Designing a minibinder against CheW

The target is the chemotaxis protein CheW from Salinivibrio: MQNLMQSEDVVDIDDRVDRLQGSDYLSFDLAGELYGVDIQTVEEIRVWEPPTLLPRSPEFILGVINLRGMIVPVMDLRVRFNTKKADYHRETVVLILRASEAANHKVMGVVVDAVSDVVDQGEGQIMPPIGDSQVIAYVSGLLNVDQRVMSLINVDELLRIEHWI

The starting design is a helical minibinder of 74 residues: MTEKERREEEIELRVLKKLLKLIYRRIFYGGKGNVDGNPTVKAIEAVFDRMDLEGLKAARRLLLRIEAAVAAAQ

Computed backbone of the complex, before any changes:
């Protein structure tokens, strides 16, 4: 799968270089809360466009998109995390995430309210996740970012969906 | 170029510019958060701000290789 793409976004080995300390995160807002994913898991960022609907899928799977010949499912994290509101506007983006080799490099689109920033963990301490219900299952830790707390998404766990459509 | 493609490029440019500024500061200034007023940093960041998407992707690859080389020498 990882070597079958013919786009200009084909990842060569030099683009994924582990750093000595911490990770860089792409932060985003989700229903007023700050979240982050390891930026190395972000394949590309798309502007929201309604996906092709799938019958009888879980509510949080909005459908599929055609990403240069590859059929990619699209999940709405606001619906997955059971937040109050899932609306779609000009700033709404779809993060195309790729899981690690251990998770078979699964690819999924993930809808978020807006991309916020790029955050350097640096020497910041990752704290145990705090929260309730379905969210904590997909949060690997918390990181203080200035005056906010960012919930770190475990991308492999998030993309571990039995219902690949 | 469609409007959707332009917006996607704008977002990708913004993200890459922020990332390159972080990596540059980490390599050459130890990741210290306050380099405000440093003229060398301002000059380099201005170069990043003027680059197109292909240039930023190439710069990312170069800076990551430099960072890896610095780490291996320690």
């Amino acid at each position: 799968m990882q070597n079958l793409m013919q786009s200009e976004d084909v990842v060569d080995i030099d683009d994924r270089v582990d750093r000595l300390q911490g990770s860089d995160y792409l932060s985003f807002d989700l229903a007023g809360e700050l979240y982050g994913v390891d930026i190395q898991t972000v394949e590309e960022i798309r502007v929201w466009e309604p996906p092709t609907l799938l019958p009888r899928s879980p509510e949080f799977i909005l459908g599929v998109i055609n990403l240069r010949g590859m059929i990619v499912p699209v999940m709405d994290l606001r619906v997955r995390f059971n937040t109050k509101k899932a609306d779609y506007h000009r700033e709404t983006v779809v993060l195309i995430l790729r899981a690690s080799e251990a998770a078979n490099h699964k690819v999924m689109g993930v809808v978020v309210d807006a991309v916020s920033d790029v955050v350097d963990q640096g020497e910041g301490q990752i704290m145990p996740p705090i929260g309730d219900s379905q969210v904590i299952a997909y949060v690997s830790g918390l990181l203080n970012v200035d005056q906010r707390v960012m919930s770190l998404i475990n991308v492999d766990e998030l993309l571990r969906i039995e219902h690949w459509i | 170029m469609t409007e959707k493609e332009r917006r996607e490029e704008e977002i990708e440019l913004r993200v890459l510019k922020k990332l390159l500024k972080l990596i540059y500061r980490r390599i050459f200034y130890g990741g210290k958060g306050n380099v405000d007023g440093n003229p060398t940093v301002k000059a380099i960041e201005a170069v990043f701000d003027r680059m197109d998407l292909e240039g930023l992707k190439a710069a990312r690859r170069l800076l990551l290789r430099i960072e890896a080389a610095v780490a291996a020498a320690q």

The site consists mostly of target strands. Nonpolar L26, I45, V47, V115 and V118 lie among acidic D24, E43, E44, D117 and D120 and basic R46, with I39 and Q40 on a nearby helix and R19, E49 and R90 in loops. The binder's first helix makes most of the starting contacts.

All structures here are models, so every effect on binding is a prediction and not a measurement. Each step alters the parent sequence, meaning the best design so far, and is compared with it.

Step 1. The substitutions are V15I and R26N. Binder V15 rests on target L26, while binder R26 forms salt bridges with target D24 and D120 and lies against R19. The pair is computed to be strongly unfavorable, and no reliable pose emerges. Asparagine cannot replace the salt bridges and isoleucine may crowd its neighbors, but the two effects cannot be separated.

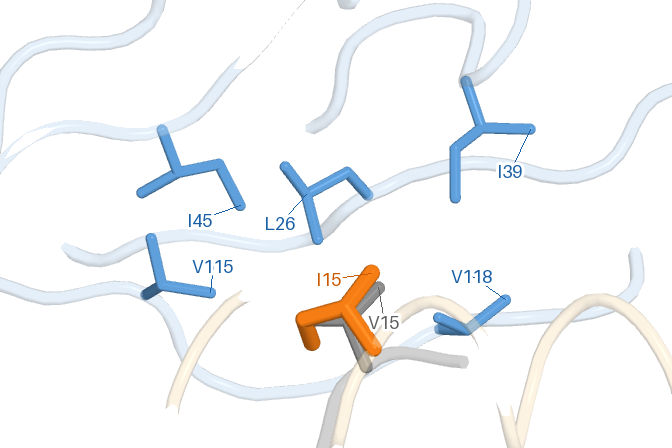
V15I near target L26, I45 and V118, with the old side chain in gray, the new one in orange and target residues in blue. In every panel, a dashed line is a polar contact in that particular model; a bond that most other predictions lack is treated as absent in the text.

Step 2. R26E reverses the charge facing target D24 and D120, and R61F replaces a third-helix arginine with no steady target contact. The computed result is highly unfavorable, with no dependable placement of the binder. A glutamate facing two aspartates plausibly repels them, although R61F may contribute.

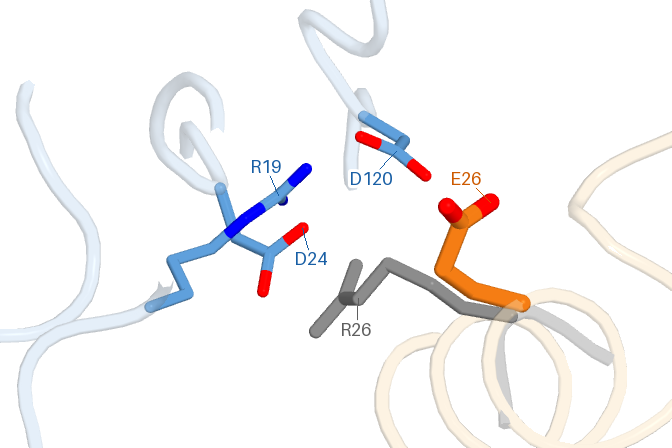
R26E, overlaid on the parent's pose, with target R19, D24 and D120.

Step 3. E9R changes a binder residue with no lasting target contact, and E67Q changes one that only grazes target R19. Together they are computed to be favorable, and both enter the parent sequence. The pose shifts, and binder Q67 hydrogen-bonds to target D24 and Q40, while R9 remains out of contact. Binder R14 gains a hydrogen bond to the target S116 backbone, and binder V15 reaches target V118 as binder L19 leaves it. A neutral amide probably suits the vicinity of D24 better than an acid, though neither substitution is tested alone.

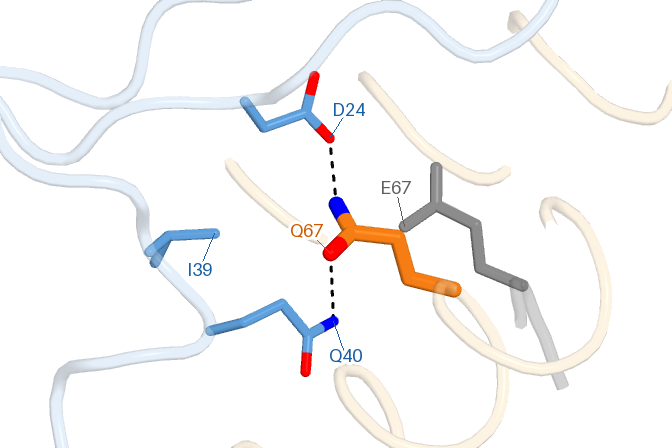
E67Q with target D24, I39 and Q40, the old binder overlaid on the new pose.

Step 4. E8P and K57E come together. Binder E8 lies against target R46 and V47 and hydrogen-bonds to the V47 backbone, while binder K57 pairs with target E44. This combination is computed to be unfavorable. In a shifted pose, P8 touches target I45, R46 and V47 without the hydrogen bond, and E57 sits near the like charge of target E44. Either change could explain the result, as could proline's tendency to disrupt helices.

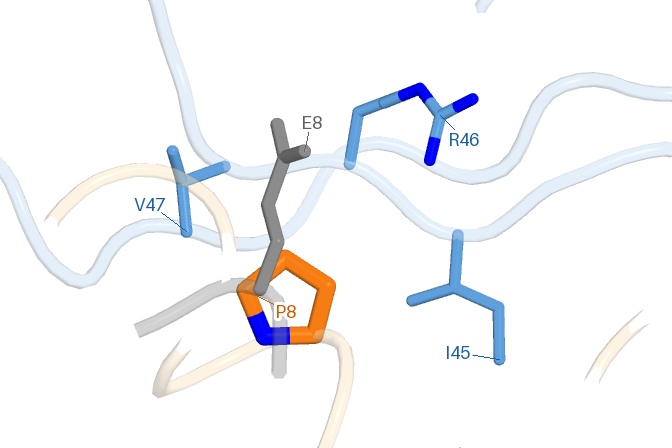
E8P beside target I45, R46 and V47.

Step 5. L22G removes a binder side chain that covers target V118, V119 and D120. On its own, the substitution is computed to be unfavorable. Glycine keeps only a faint contact with D120, so the likely cost is lost packing, perhaps with a less stable helix.

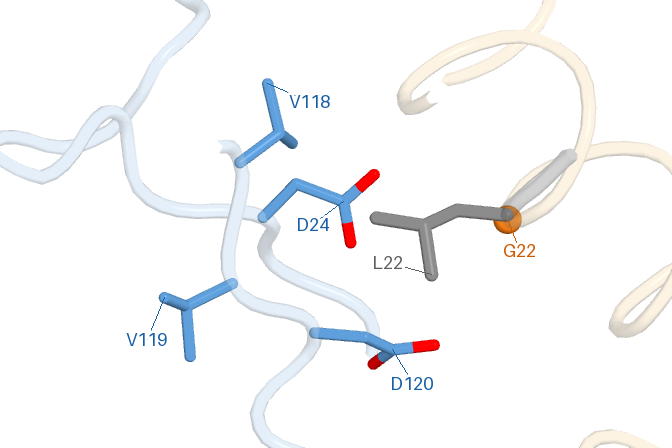
L22G beside target V118, V119 and D120.

Step 6. I11V shortens the binder residue resting on target I45, and L22Y puts an aromatic ring in place of the leucine over target V118 to D120. The outcome is computed to be very unfavorable, and the model finds no convincing pose. Valine may leave a gap, or tyrosine may be too large for its place.

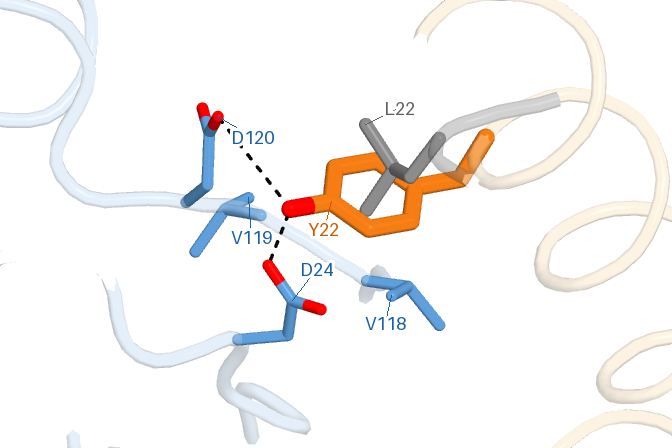
L22Y with target D24, V118, V119 and D120.

Step 7. The substitutions are K4A and R60F. Binder K4 touches target V47 and forms a salt bridge with E49, while binder R60 hydrogen-bonds to the backbone of target V42 and E43. Computation marks the pair as strongly unfavorable, leaving the pose uncertain. Neither new side chain can form these polar contacts, which may weaken the hold of both helices at once.

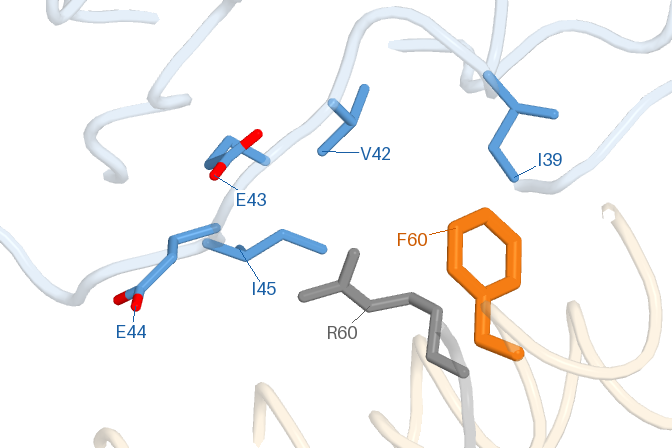
R60F, overlaid on the parent's pose, with target I39, V42, E43 and E44.

Step 8. E8K reverses the charge of the binder residue lying against target R46 and V47. This single substitution is computed to be highly unfavorable, and no trustworthy pose remains. Lysine probably repels R46, and it cannot accept a hydrogen bond from the V47 backbone as glutamate can.

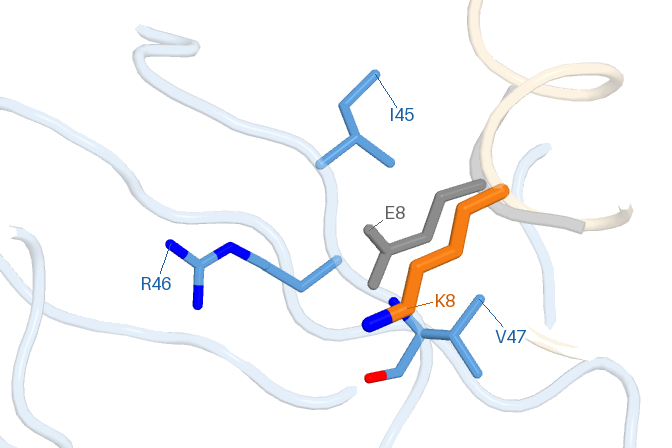
E8K, overlaid on the parent's pose, with target I45, R46 and V47.

Step 9. L22K puts a charge on the binder position covering target V118 to D120, and A71V enlarges a residue with no steady target contact. The computed effect is unfavorable. K22 keeps the same three neighbors and adds a salt bridge to target D120, while V71 just brushes target G22. These contacts do not explain the decline, though leucine may shield the two valines better.

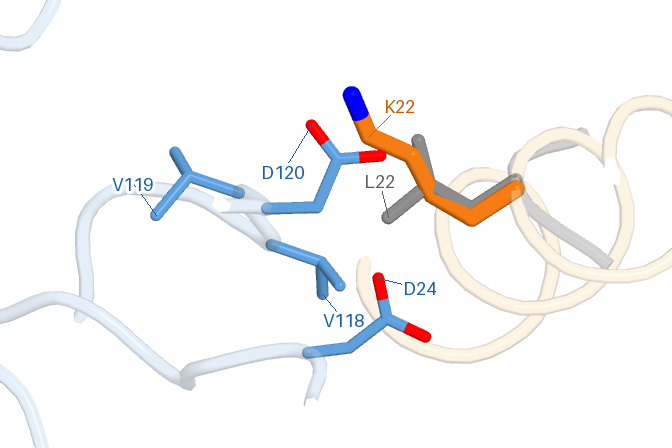
L22K beside target V118, V119 and D120.

Step 10. R26L by itself replaces the binder arginine that bridges target D24 and D120. It is computed to be unfavorable. The leucine settles against target L20, while binder R14 loses its hydrogen bond to target S116 and binder L22 leaves target V119. A nonpolar contact apparently cannot repay two salt bridges, consistent with steps 1 and 2.

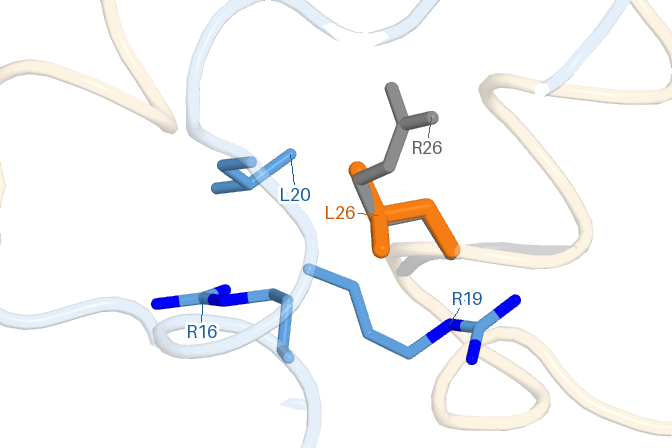
R26L with target R16, R19 and L20, the old binder overlaid on the new pose.

Step 11. R7I replaces a binder arginine that lies against target V47 and R90 and hydrogen-bonds to the R90 backbone. The substitution is computed to be favorable and is carried forward. Isoleucine keeps both packing contacts without the hydrogen bond, and binder R60 loses its bond to target E43. Removing a positive charge from beside R90, while still covering V47, likely outweighs these losses.

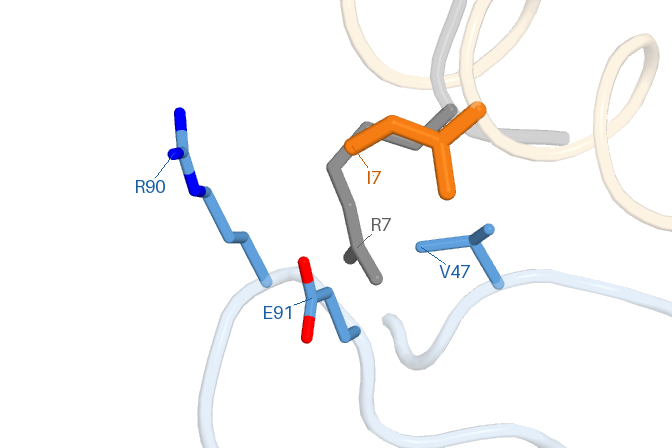
R7I beside target V47, R90 and E91.

Step 12. L22V shortens the binder leucine over target V118 to D120, and R25F replaces a binder arginine paired with target D120. Their joint effect is computed to be strongly unfavorable. The pose shifts, V22 touches only D120, and F25 finds no steady partner. Binder I11 and V15 also lose target V115 and V118, respectively. Giving up both packing and a salt bridge probably loosens this end of the helix.

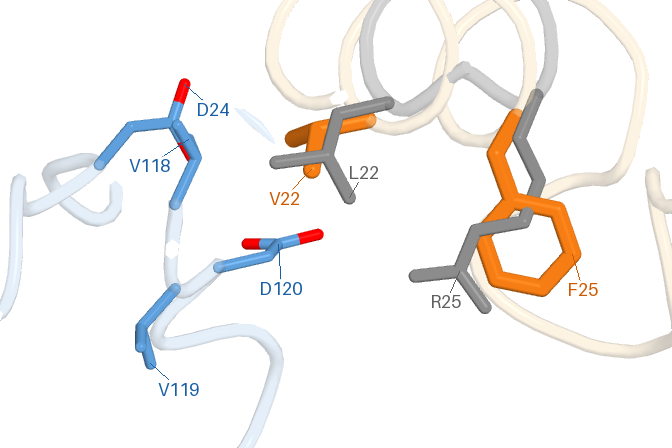
L22V and R25F with target D24, V118, V119 and D120.

Step 13. I7R restores arginine at the binder position against target V47 and R90, and E12R replaces a glutamate that only skims target I45. The pair is computed to be very unfavorable. R7 loses V47 and again sits by target R90. R12 gains a salt bridge to target E44 and a hydrogen bond to the I45 backbone, but lies close to R46. Repulsion from the two target arginines may be responsible, along with lost packing on target V115 and V118.

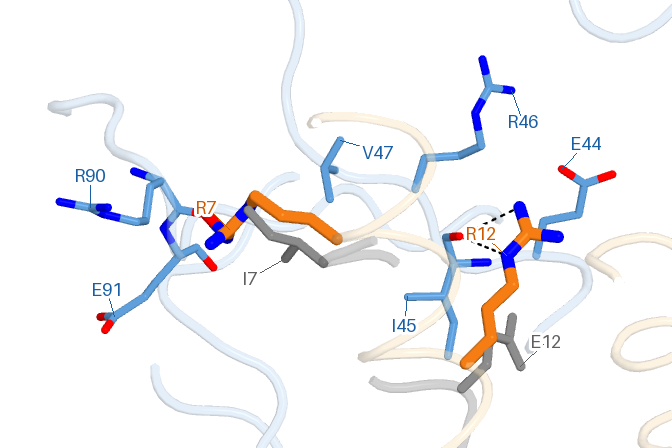
I7R and E12R with target E44, I45, R46, V47 and R90.

Step 14. I7R, again at the contact with target V47 and R90, now accompanies R61Q. In the parent sequence, binder R61 pairs with target E44 and lies near target R68. An unfavorable result is computed. R7 forms a salt bridge with target E91 but leaves V47 and stays near R90, while Q61 trades its salt bridge for a hydrogen bond to the target E43 backbone. This fits the preference for isoleucine seen in step 11, though R61Q may share the cost.

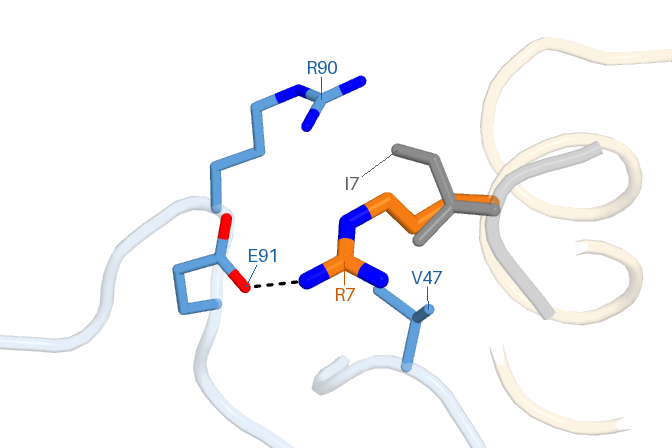
I7R beside target V47, R90 and E91.

Step 15. T2S changes a loop residue at the binder's N-terminus that has no stable target contact. It is computed to be about neutral, and the parent sequence keeps threonine. Serine makes no steady contact either, which probably explains the indifference.

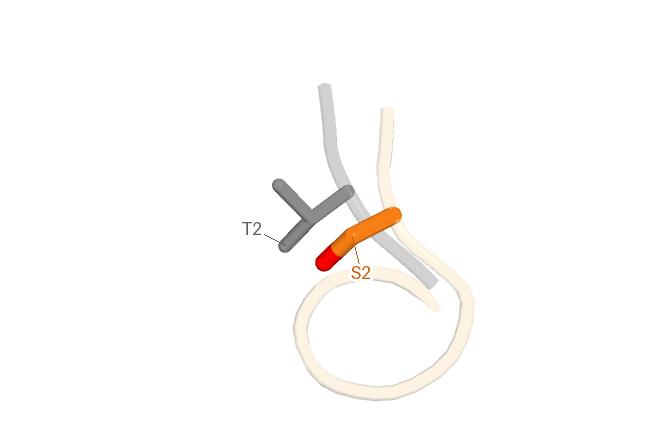
T2S, with no target residue close enough to be drawn.

Step 16. The substitutions are E12Y and R60Y. Binder E12 lightly touches target I45, and binder R60 hydrogen-bonds to the target V42 backbone. The two are computed to be favorable, and both are kept. Y12 lies on target I45 and hydrogen-bonds to its backbone, while Y60 retains the V42 bond and adds packing on target I39. Binder R61 loses its salt bridge to target E44 but also moves away from target R68. Tyrosine likely suits both places because its ring covers a nonpolar side chain while its hydroxyl can reach the backbone. The phenylalanine of step 7 lacks that hydroxyl, although K4A clouds the comparison, and neither tyrosine is tested alone.

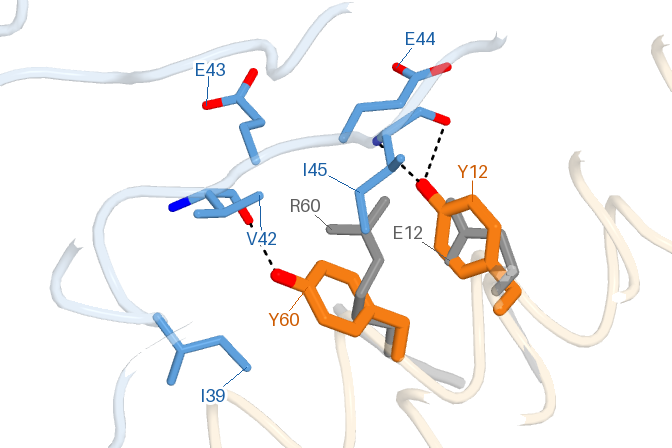
R60Y and E12Y with target I39, V42, E44 and I45.

The best design overall carries R7I, E9R, E12Y, R60Y and E67Q, and is computed to be far more favorable than the start, with a confidently modeled interface: MTEKERIEREIYLRVLKKLLKLIYRRIFYGGKGNVDGNPTVKAIEAVFDRMDLEGLKAAYRLLLRIQAAVAAAQ

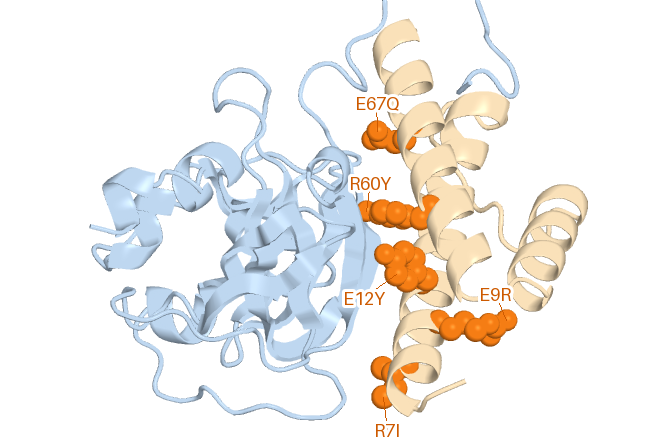
The final complex, with the target in pale blue, the binder in pale orange and the side chains that differ from the start as orange spheres.

For this target, the predictions favor a first helix that lays nonpolar side chains along the strands: binder I7 on target V47, I11 on I45 and V115, V15 on L26 and V118, and L22 on V118 and V119. Complementary charges flank this stripe. Binder E8 by target R46 and binder R26 by target D24 and D120 have the support of single substitutions, while binder K4, K18, R25 and K57 sit by target E49, D117, D120 and E44, respectively. On evidence from paired substitutions, the models also favor tyrosines at binder positions 12 and 60, which combine packing with backbone hydrogen bonds, and a neutral amide at 67 facing target D24 and Q40.

The predictions argue against positive charge at binder positions 7 and 8, against giving up the arginine at 26, and against trimming the leucine at 22, where no tested replacement does better. A new salt bridge alone is a poor guide, since several variants gain one and are still computed to be unfavorable.